The starting design is a 124-residue nanobody that sits against a helical face of a bacterial YdhG-like domain-containing protein. Everything said here about its structure and binding comes from computed predictions, with nothing measured.

Target: MNPSQDKIESIDAYISQFPLDIQLILKKLRKVIKEAAPESSEKISYQMPTFVLNGNLVHFAAQKKHIGFYPTPSAIIAFEEALKDYKTSKGAIQFPFDKPIPYELVREIVLFRVAENKLK

Starting nanobody: QVQLQESGGGLVQAGGSLRLSCAASGRTFRLIYMGWFRQAPGKEREFVATVSTLTDKIVYADFVKGRFTLSRDNAKNMVYLQMNSLKPEDTAVYYCGASVKYRRDPTRNIYDYWGQGTQVTVSS

Predicted structure:
């Protein structure tokens, strides 16, 4: 048995593993997502905080120097103008810790994903 | 692909009212804005009003000054423009526009889909 078989099974447990300043960021991010998607449920998928509403909605993860936010490729395409100053890939956005996290943009993206999932 | 169909235009005397309707069909689940623009003869198409399908926030052009009210029926993918206190200068073709892209300024004439337009004529 691994002495540190600490499978993270909740967003609370995920957040608790980070330094306090990062925990504050992650807690606020979680709150913003839940406010935009109050009908969603939470789980851990791919070892990341995951929100579910008629399928996977969004994921996030804390990396060394940024938040990885995973709202799907459709959201990145739809919000490309607002995301022009952030590093993006097909399904991921990087929010650096050394800049303010754009919580209102996150809210808008999650609202888009809620609408998309509810109509599928 | 989204298709937009306007209706409700017509001839009305100054001071009168009209209600325009726009029905969206097709892949409407990705619409972020639906709104109204108008074009008078010899002028550029200008913004009238728009609503975010995400937040329900409505933005009006300054010239509206409370005379027009935009509303949305989310279940039917419809937007309506109630136009009151109409003036001859409101005479124009009114176009419904829709966007699948987030815009920092949704009042710009850069929407992705347009209807064919409906004529509004206000006689003095």
């Amino acid at each position: 048995m691994n002495p540190s078989q600490d499978k993270i099974e909740s967003i609370d447990a995920y957040i608790s593993q980070f330094p306090l300043d990062i925990q504050l960021i992650l807690k606020k991010l979680r709150k913003v997502i839940k406010e935009a998607a109050p009908e969603s449920s939470e789980k851990i998928s791919y070892q990341m905080p995951t929100f579910v509403l008629n399928g996977n909605l969004v994921h996030f993860a804390a990396q060394k120097k940024h938040i990885g936010f995973y709202p799907t490729p459709s959201a990145i395409i739809a919000f490309e103008e607002a995301l022009k100053d952030y590093k993006t890939s097909k399904g991921a956005i990087q929010f650096p810790f050394d800049k303010p996290i754009p919580y209102e943009l996150v809210r808008e993206i999650v609202l888009f994903r809620v609408a998309e999932n509810k109509l599928k | 692909q989204v298709q937009l169909q306007e209706s409700g235009g017509g001839l009305v005397q100054a001071g009168g009212s009209l209600r325009l309707s726009c029905a969206a069909s097709g892949r409407t689940f990705r619409l972020i804005y639906m709104g109204w623009f108008r074009q008078a003869p010899g002028k550029e198409r200008e913004f009238v009003a728009t609503v975010s399908t995400l937040t329900d926030k409505i933005v009006y052009a300054d010239f509206v000054k409370g005379r027009f009210t935009l509303s949305r029926d989310n279940a039917k993918n419809m937007v309506y423009l109630q136009m009151n206190s109409l003036k001859p200068e409101d005479t124009a073709v009114y176009y419904c526009g829709a966007s699948v892209k987030y815009r920092r300024d949704p009042t710009r004439n850069i929407y992705d889909y347009w209807g064919q337009g409906t004529q509004v004529t206000v006689s003095s």

Numbering is sequential along each chain. In CDR1, Phe29, Arg30 and Ile32 cover target Phe112, Glu116 and Leu119, while Leu54 of CDR2 rests on target Leu111 and Phe112. In CDR3, Lys101, Tyr102 and Arg104 run along the target from Ile77 to Ala82.

## Mutant 1

In Arg30→Ser + Thr53→Ala + Tyr102→Trp, the outgoing arginine touches target Phe112 and salt-bridges to Glu116, while Thr53 has no steady contact. Tyr102 shares a backbone hydrogen bond with target Ala78 and lies against Phe79, Ala82 and Glu108. Predicted binding is much stronger, and this becomes the working design.

Trp102 keeps the backbone bond, adds contact with target Glu81 and hydrogen-bonds to Glu108, which binder Thr55 now touches too. Ser30 gives up the salt bridge. The larger ring plausibly drives the gain, though it is not tested alone.

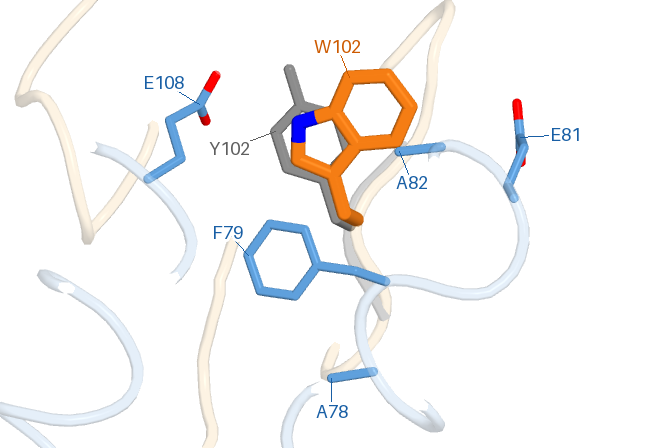
Tyr102→Trp, old side chain gray and new orange, with target Ala78, Phe79, Glu81, Ala82 and Glu108 in blue. These views use one predicted model apiece and draw its polar contacts as dashes; the text goes by what most predictions agree on, which may be fewer bonds.

## Mutant 2

Phe29→Leu + Leu54→Phe + Lys101→Thr changes the residues on target Glu116/Leu119, Leu111/Phe112 and Ile77/Ala78, respectively. Lys101 also salt-bridges to target Glu80. The mutant comes out far behind in the prediction, without a reliable pose. Losing the charge pair or crowding position 54 could be responsible.

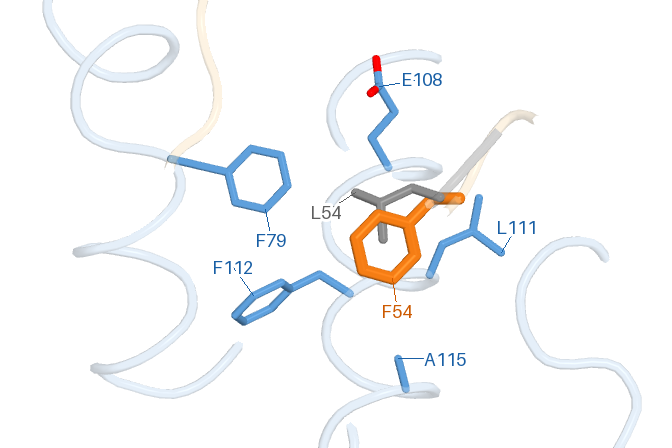
Leu54→Phe, overlaid on the earlier pose, near target Leu111 and Phe112.

## Mutant 3

Phe29→Leu + Ile32→Gly + Lys101→Ser revisits two of those positions and adds Ile32, which lies against target Phe79 and Phe112. Predicted affinity is much lower, and no convincing complex forms. Glycine probably leaves those rings uncovered, and serine cannot replace the salt bridge.

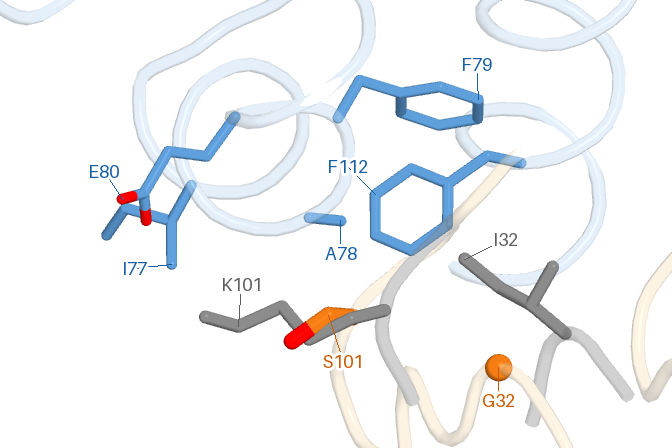
Lys101→Ser and Ile32→Gly beside target Phe79, Glu80 and Phe112.

## Mutant 4

Ser30→Asn + Trp102→Tyr + Arg103→Asn replaces the ring bonded to target Glu108 and two residues that graze target Phe112 and Glu81. Predicted binding is far weaker. Tyrosine keeps the backbone bond but lacks the one to Glu108, and binder Thr55 and Arg104 lose their contacts. Both asparagines stay peripheral, suggesting that the tryptophan matters most.

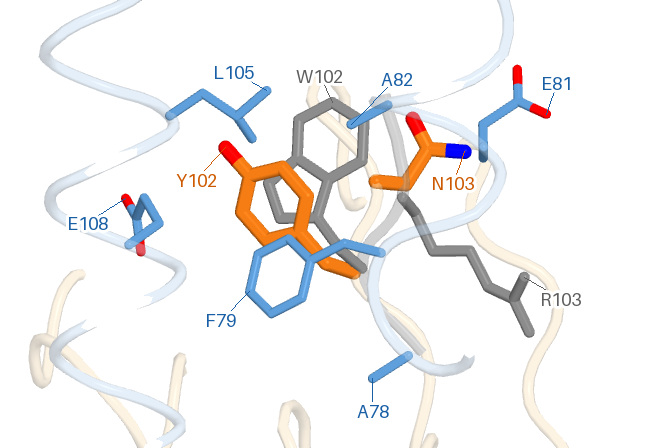
Trp102→Tyr and Arg103→Asn with target Glu81 and Glu108.

## Mutant 5

Val100→Tyr + Trp102→Met + Arg104→Lys alters the tryptophan, a light contact with target Ala78 and a residue whose backbone bonds to target Glu81. This falls far behind in the prediction, with no dependable placement. Flexible methionine is probably a poor substitute for a flat, hydrogen-bonding indole.

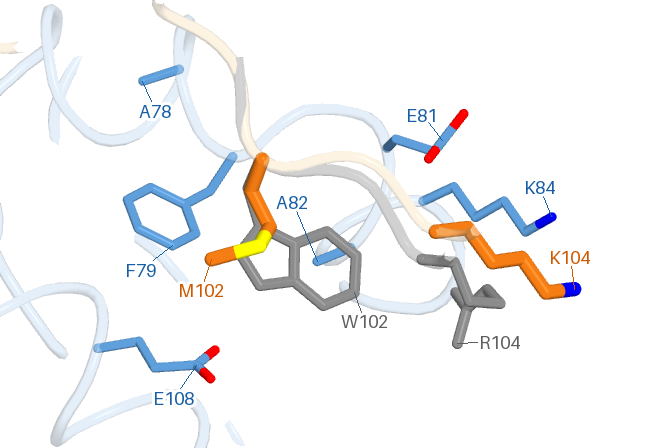
Trp102→Met and Arg104→Lys near target Phe79, Glu81 and Glu108.

## Mutant 6

Leu54→Ile + Val100→Met + Lys101→Glu swaps the partners of target Leu111/Phe112, Ala78 and Glu80. Predicted affinity is far lower, and the pose is uncertain. One likely cost is repulsion between the new glutamate and target Glu80.

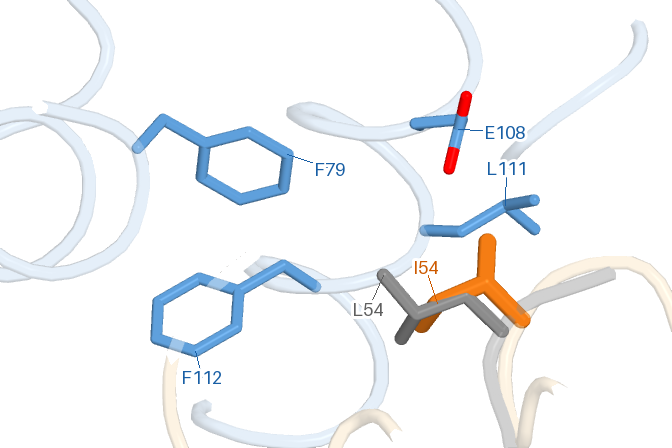
Leu54→Ile, superimposed on the earlier pose, beside target Leu111 and Phe112.

## Mutant 7

Phe29→Pro + Ile32→Arg + Asp105→Tyr replaces two hydrophobic CDR1 contacts and an aspartate that brushes target Glu81. The result is much weaker predicted binding, with no trustworthy pose. Arginine's charge may fit badly where isoleucine covers target Phe79 and Phe112.

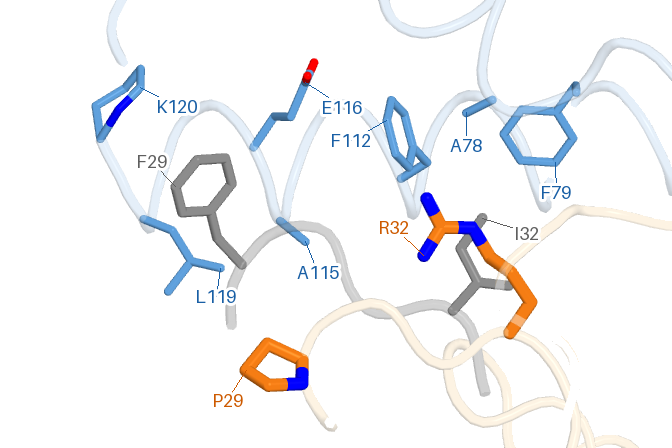
Ile32→Arg and Phe29→Pro with target Phe79, Phe112, Glu116 and Leu119.

## Mutant 8

Leu54→Asp + Arg103→Val + Asp105→Phe changes the leucine on target Leu111 and Phe112, plus two residues skimming target Glu81. It lands far behind in the prediction and cannot be placed reliably. Burying a carboxylate against that nonpolar patch is probably expensive.

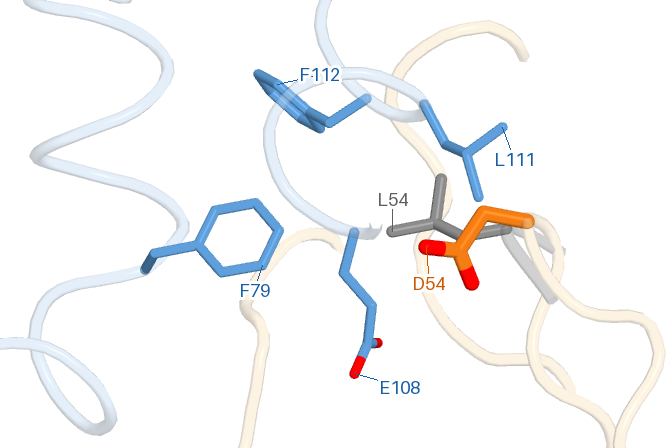
Leu54→Asp, laid over the earlier pose, near target Leu111 and Phe112.

## Mutant 9

In Ser99→Thr + Trp102→Tyr + Asn109→Val, only the tryptophan starts with steady target contacts. Predicted affinity is much lower. Thr99 and Val109 remain uninvolved, while the hydrogen bond to target Glu108 disappears along with the contacts of binder Thr55 and Arg104. This echoes mutant 4 and strengthens the case for tryptophan.

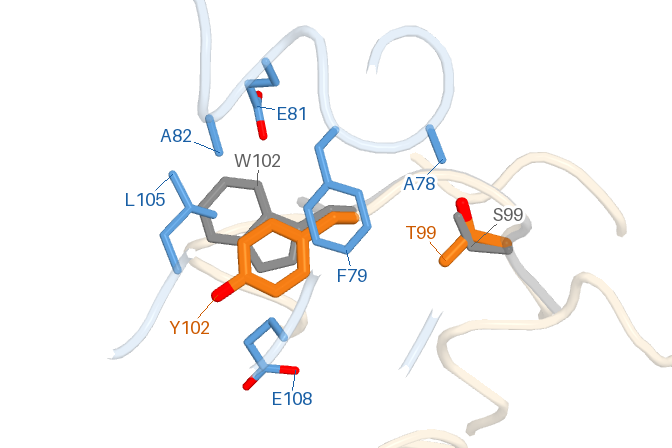
Trp102→Tyr and Ser99→Thr with target Ala78, Glu81 and Glu108.

## Mutant 10

Phe29→Tyr + Ile32→Gly + Arg103→Asn affects contacts with target Glu116/Leu119, Phe79/Phe112 and, marginally, Glu81. Binding is predicted to be far weaker, with no clear pose. Glycine at 32 is again a suspect, since it removes a hydrophobic side chain entirely.

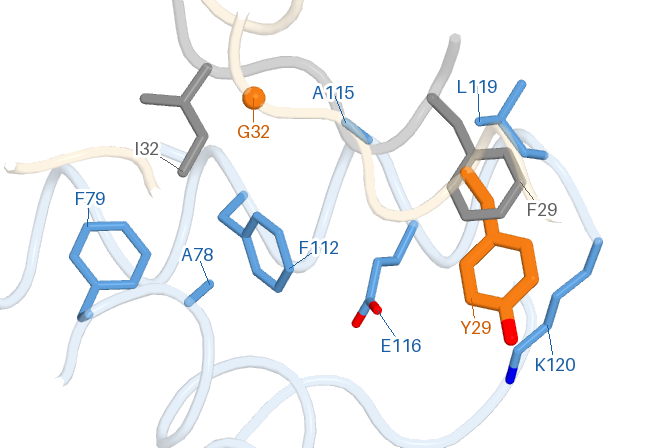
Phe29→Tyr and Ile32→Gly beside target Phe79, Phe112 and Leu119.

## Mutant 11

Ser30→Ile + Ile32→Leu + Leu54→Pro changes three residues around target Phe112. The prediction puts it far behind, in a shifted pose. Binder Ile30, Leu31 and Pro54 gain contacts along the target's Phe112 to Leu119 stretch, but Leu32 disengages and binder Phe29, Thr55 and Lys101 each lose packing. The new contacts apparently do not repay the displacement.

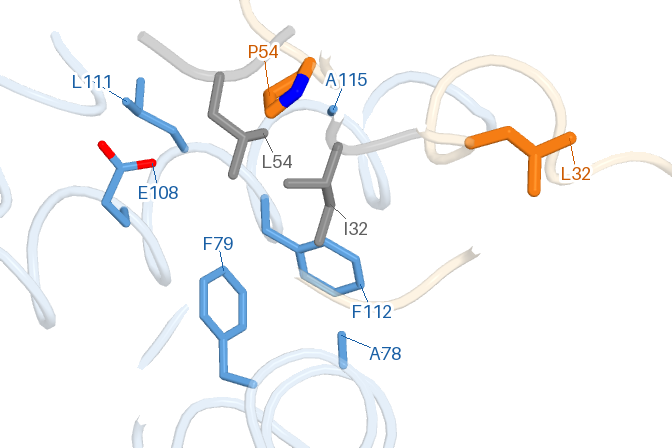
Leu54→Pro and Ile32→Leu near target Phe79, Leu111, Phe112 and Ala115.

## Mutant 12

Leu54→Gln + Arg103→Glu + Asp105→Asn returns to the leucine on target Leu111/Phe112 and the pair bordering target Glu81. Predicted affinity is far lower, and the pose is unresolved. Glutamine may be too polar for its patch, and Glu103 may repel target Glu81.

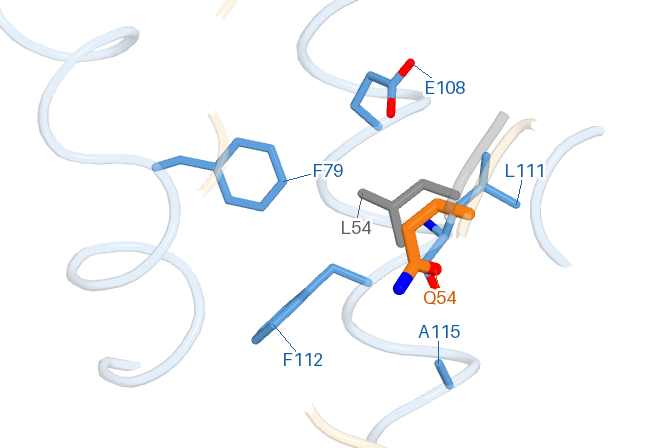
Leu54→Gln with target Leu111, Phe112 and Ala115.

## Mutant 13

Phe29→Tyr + Ser30→Leu + Ile32→Leu stays within CDR1, over target Phe79, Phe112, Glu116 and Leu119. Predicted binding is weaker. Leu32 still reaches both rings, but Tyr29 retains only target Leu119 and Leu30 finds no steady partner. Keeping the aromatic patch covered may limit the damage.

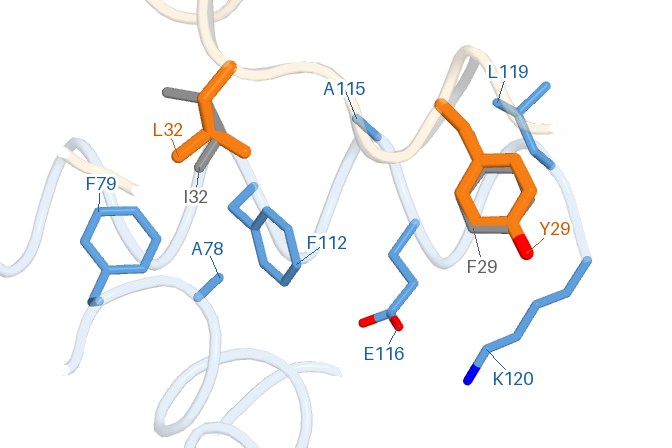
Ile32→Leu and Phe29→Tyr beside target Phe79, Phe112 and Leu119.

## Mutant 14

Phe29→Asn + Trp102→Tyr + Arg103→His replaces the ring on target Glu116/Leu119, the tryptophan and a glancing contact with target Glu81. It comes out far behind in the prediction. His103 gains a hydrogen bond to target Glu81, but Asn29 loses target Glu116 and Tyr102 again lacks the Glu108 bond, which likely outweighs that gain.

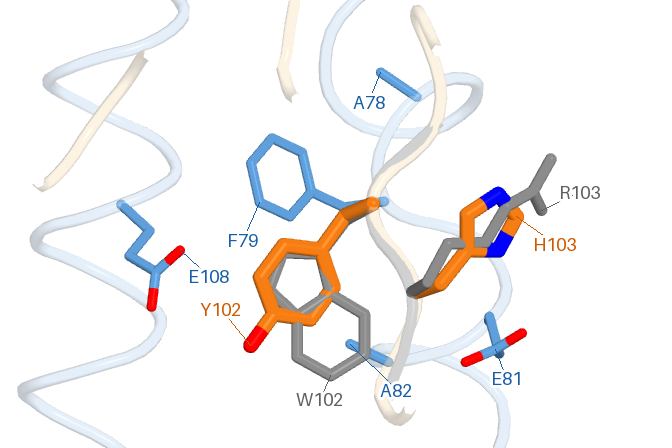
Trp102→Tyr and Arg103→His near target Glu81 and Glu108.

## Mutant 15

Ser30→Pro + Leu31→Ile + Ser52→Asn changes residues whose only contact is Ser30's light touch on target Phe112. Predicted affinity is higher, and all three mutations join the working design.

Pro30 nestles against target Phe112, Ala115, Glu116 and Leu119, while binder Phe29 lets go of Leu119. Asn52 hydrogen-bonds to target Glu108, and Ile31 has no steady contact. Proline's compact, rigid ring and the new bond could both contribute.

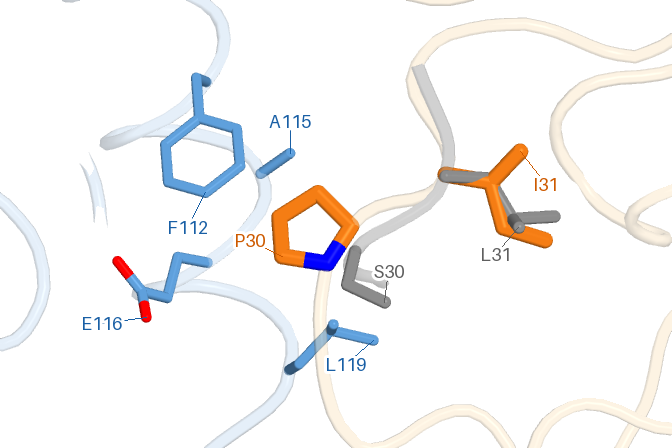
Ser30→Pro and Leu31→Ile with target Phe112, Ala115, Glu116 and Leu119.

## Mutant 16

Ile32→Thr + Lys101→His + Arg103→Leu alters the cover on target Phe79/Phe112, the salt bridge to Glu80 and a faint contact with Glu81. Predicted binding is much weaker than the working design's. Thr32 only grazes target Phe112, His101 keeps just Ala78, and binder Asn52, Thr55 and Arg104 lose their contacts. Weakening two anchors seems to loosen the wider interface.

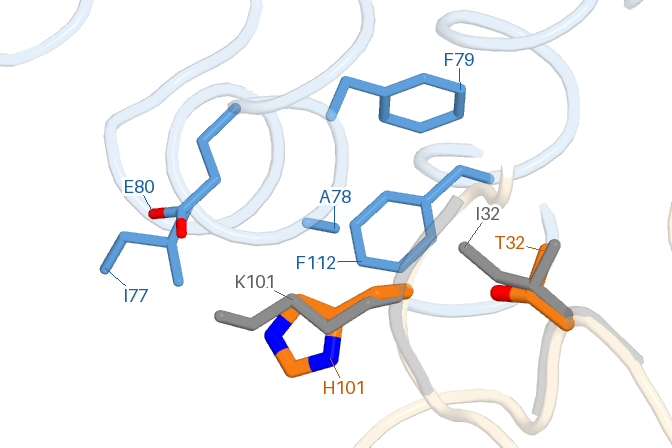
Lys101→His and Ile32→Thr beside target Ala78, Glu80 and Phe112.

## Mutant 17

Leu54→Met + Lys101→Ser + Arg103→Lys changes the partners of target Leu111/Phe112, Ile77/Ala78/Glu80 and, loosely, Glu81. This comes out behind in the prediction. Met54 keeps its patch and adds target Ala115, and binder Arg104 gains a bond to the backbone of target Glu81. Ser101, however, scarcely reaches target Ala78, so losing lysine is the likeliest cost.

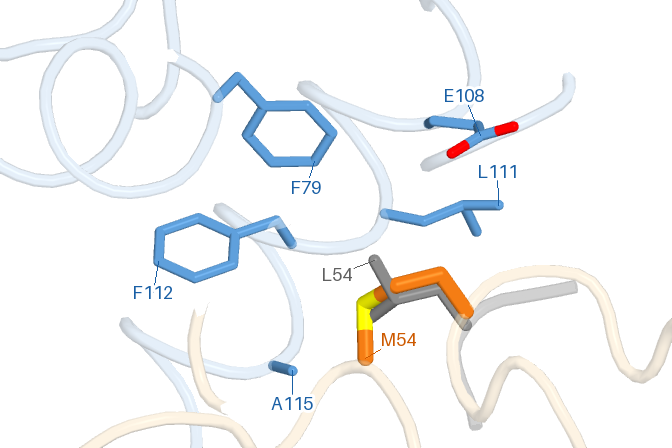
Leu54→Met near target Leu111, Phe112 and Ala115.

## What the predictions favor

The best design is mutant 15, with much stronger predicted binding than the start. It carries Arg30→Pro + Leu31→Ile + Ser52→Asn + Thr53→Ala + Tyr102→Trp.

Final nanobody: QVQLQESGGGLVQAGGSLRLSCAASGRTFPIIYMGWFRQAPGKEREFVATVNALTDKIVYADFVKGRFTLSRDNAKNMVYLQMNSLKPEDTAVYYCGASVKWRRDPTRNIYDYWGQGTQVTVSS

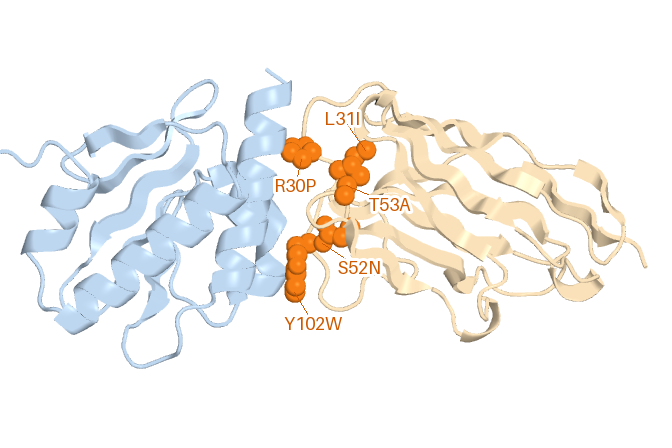
The final complex, target pale blue and binder pale orange, with side chains that differ from the start as orange spheres.

Since mutations always come in groups, preferences at single positions are inferences. In CDR3, the predictions favor tryptophan at 102, bonded to target Ala78 and Glu108, and a long, positive side chain at 101 to pair with target Glu80. The target's Phe79, Leu111 and Phe112 suit medium-sized hydrophobic partners such as Ile32 and Leu54. Proline at 30 and a hydrogen-bond donor at 52 appear to add to that core, supported by binder Thr55 and the backbone of Arg104.

The predictions disfavor designs with tyrosine or methionine at 102, without lysine at 101, with glycine at 32, or with polar or charged residues at 32 or 54. Extra contacts at the edge do not make up for disturbing these anchors.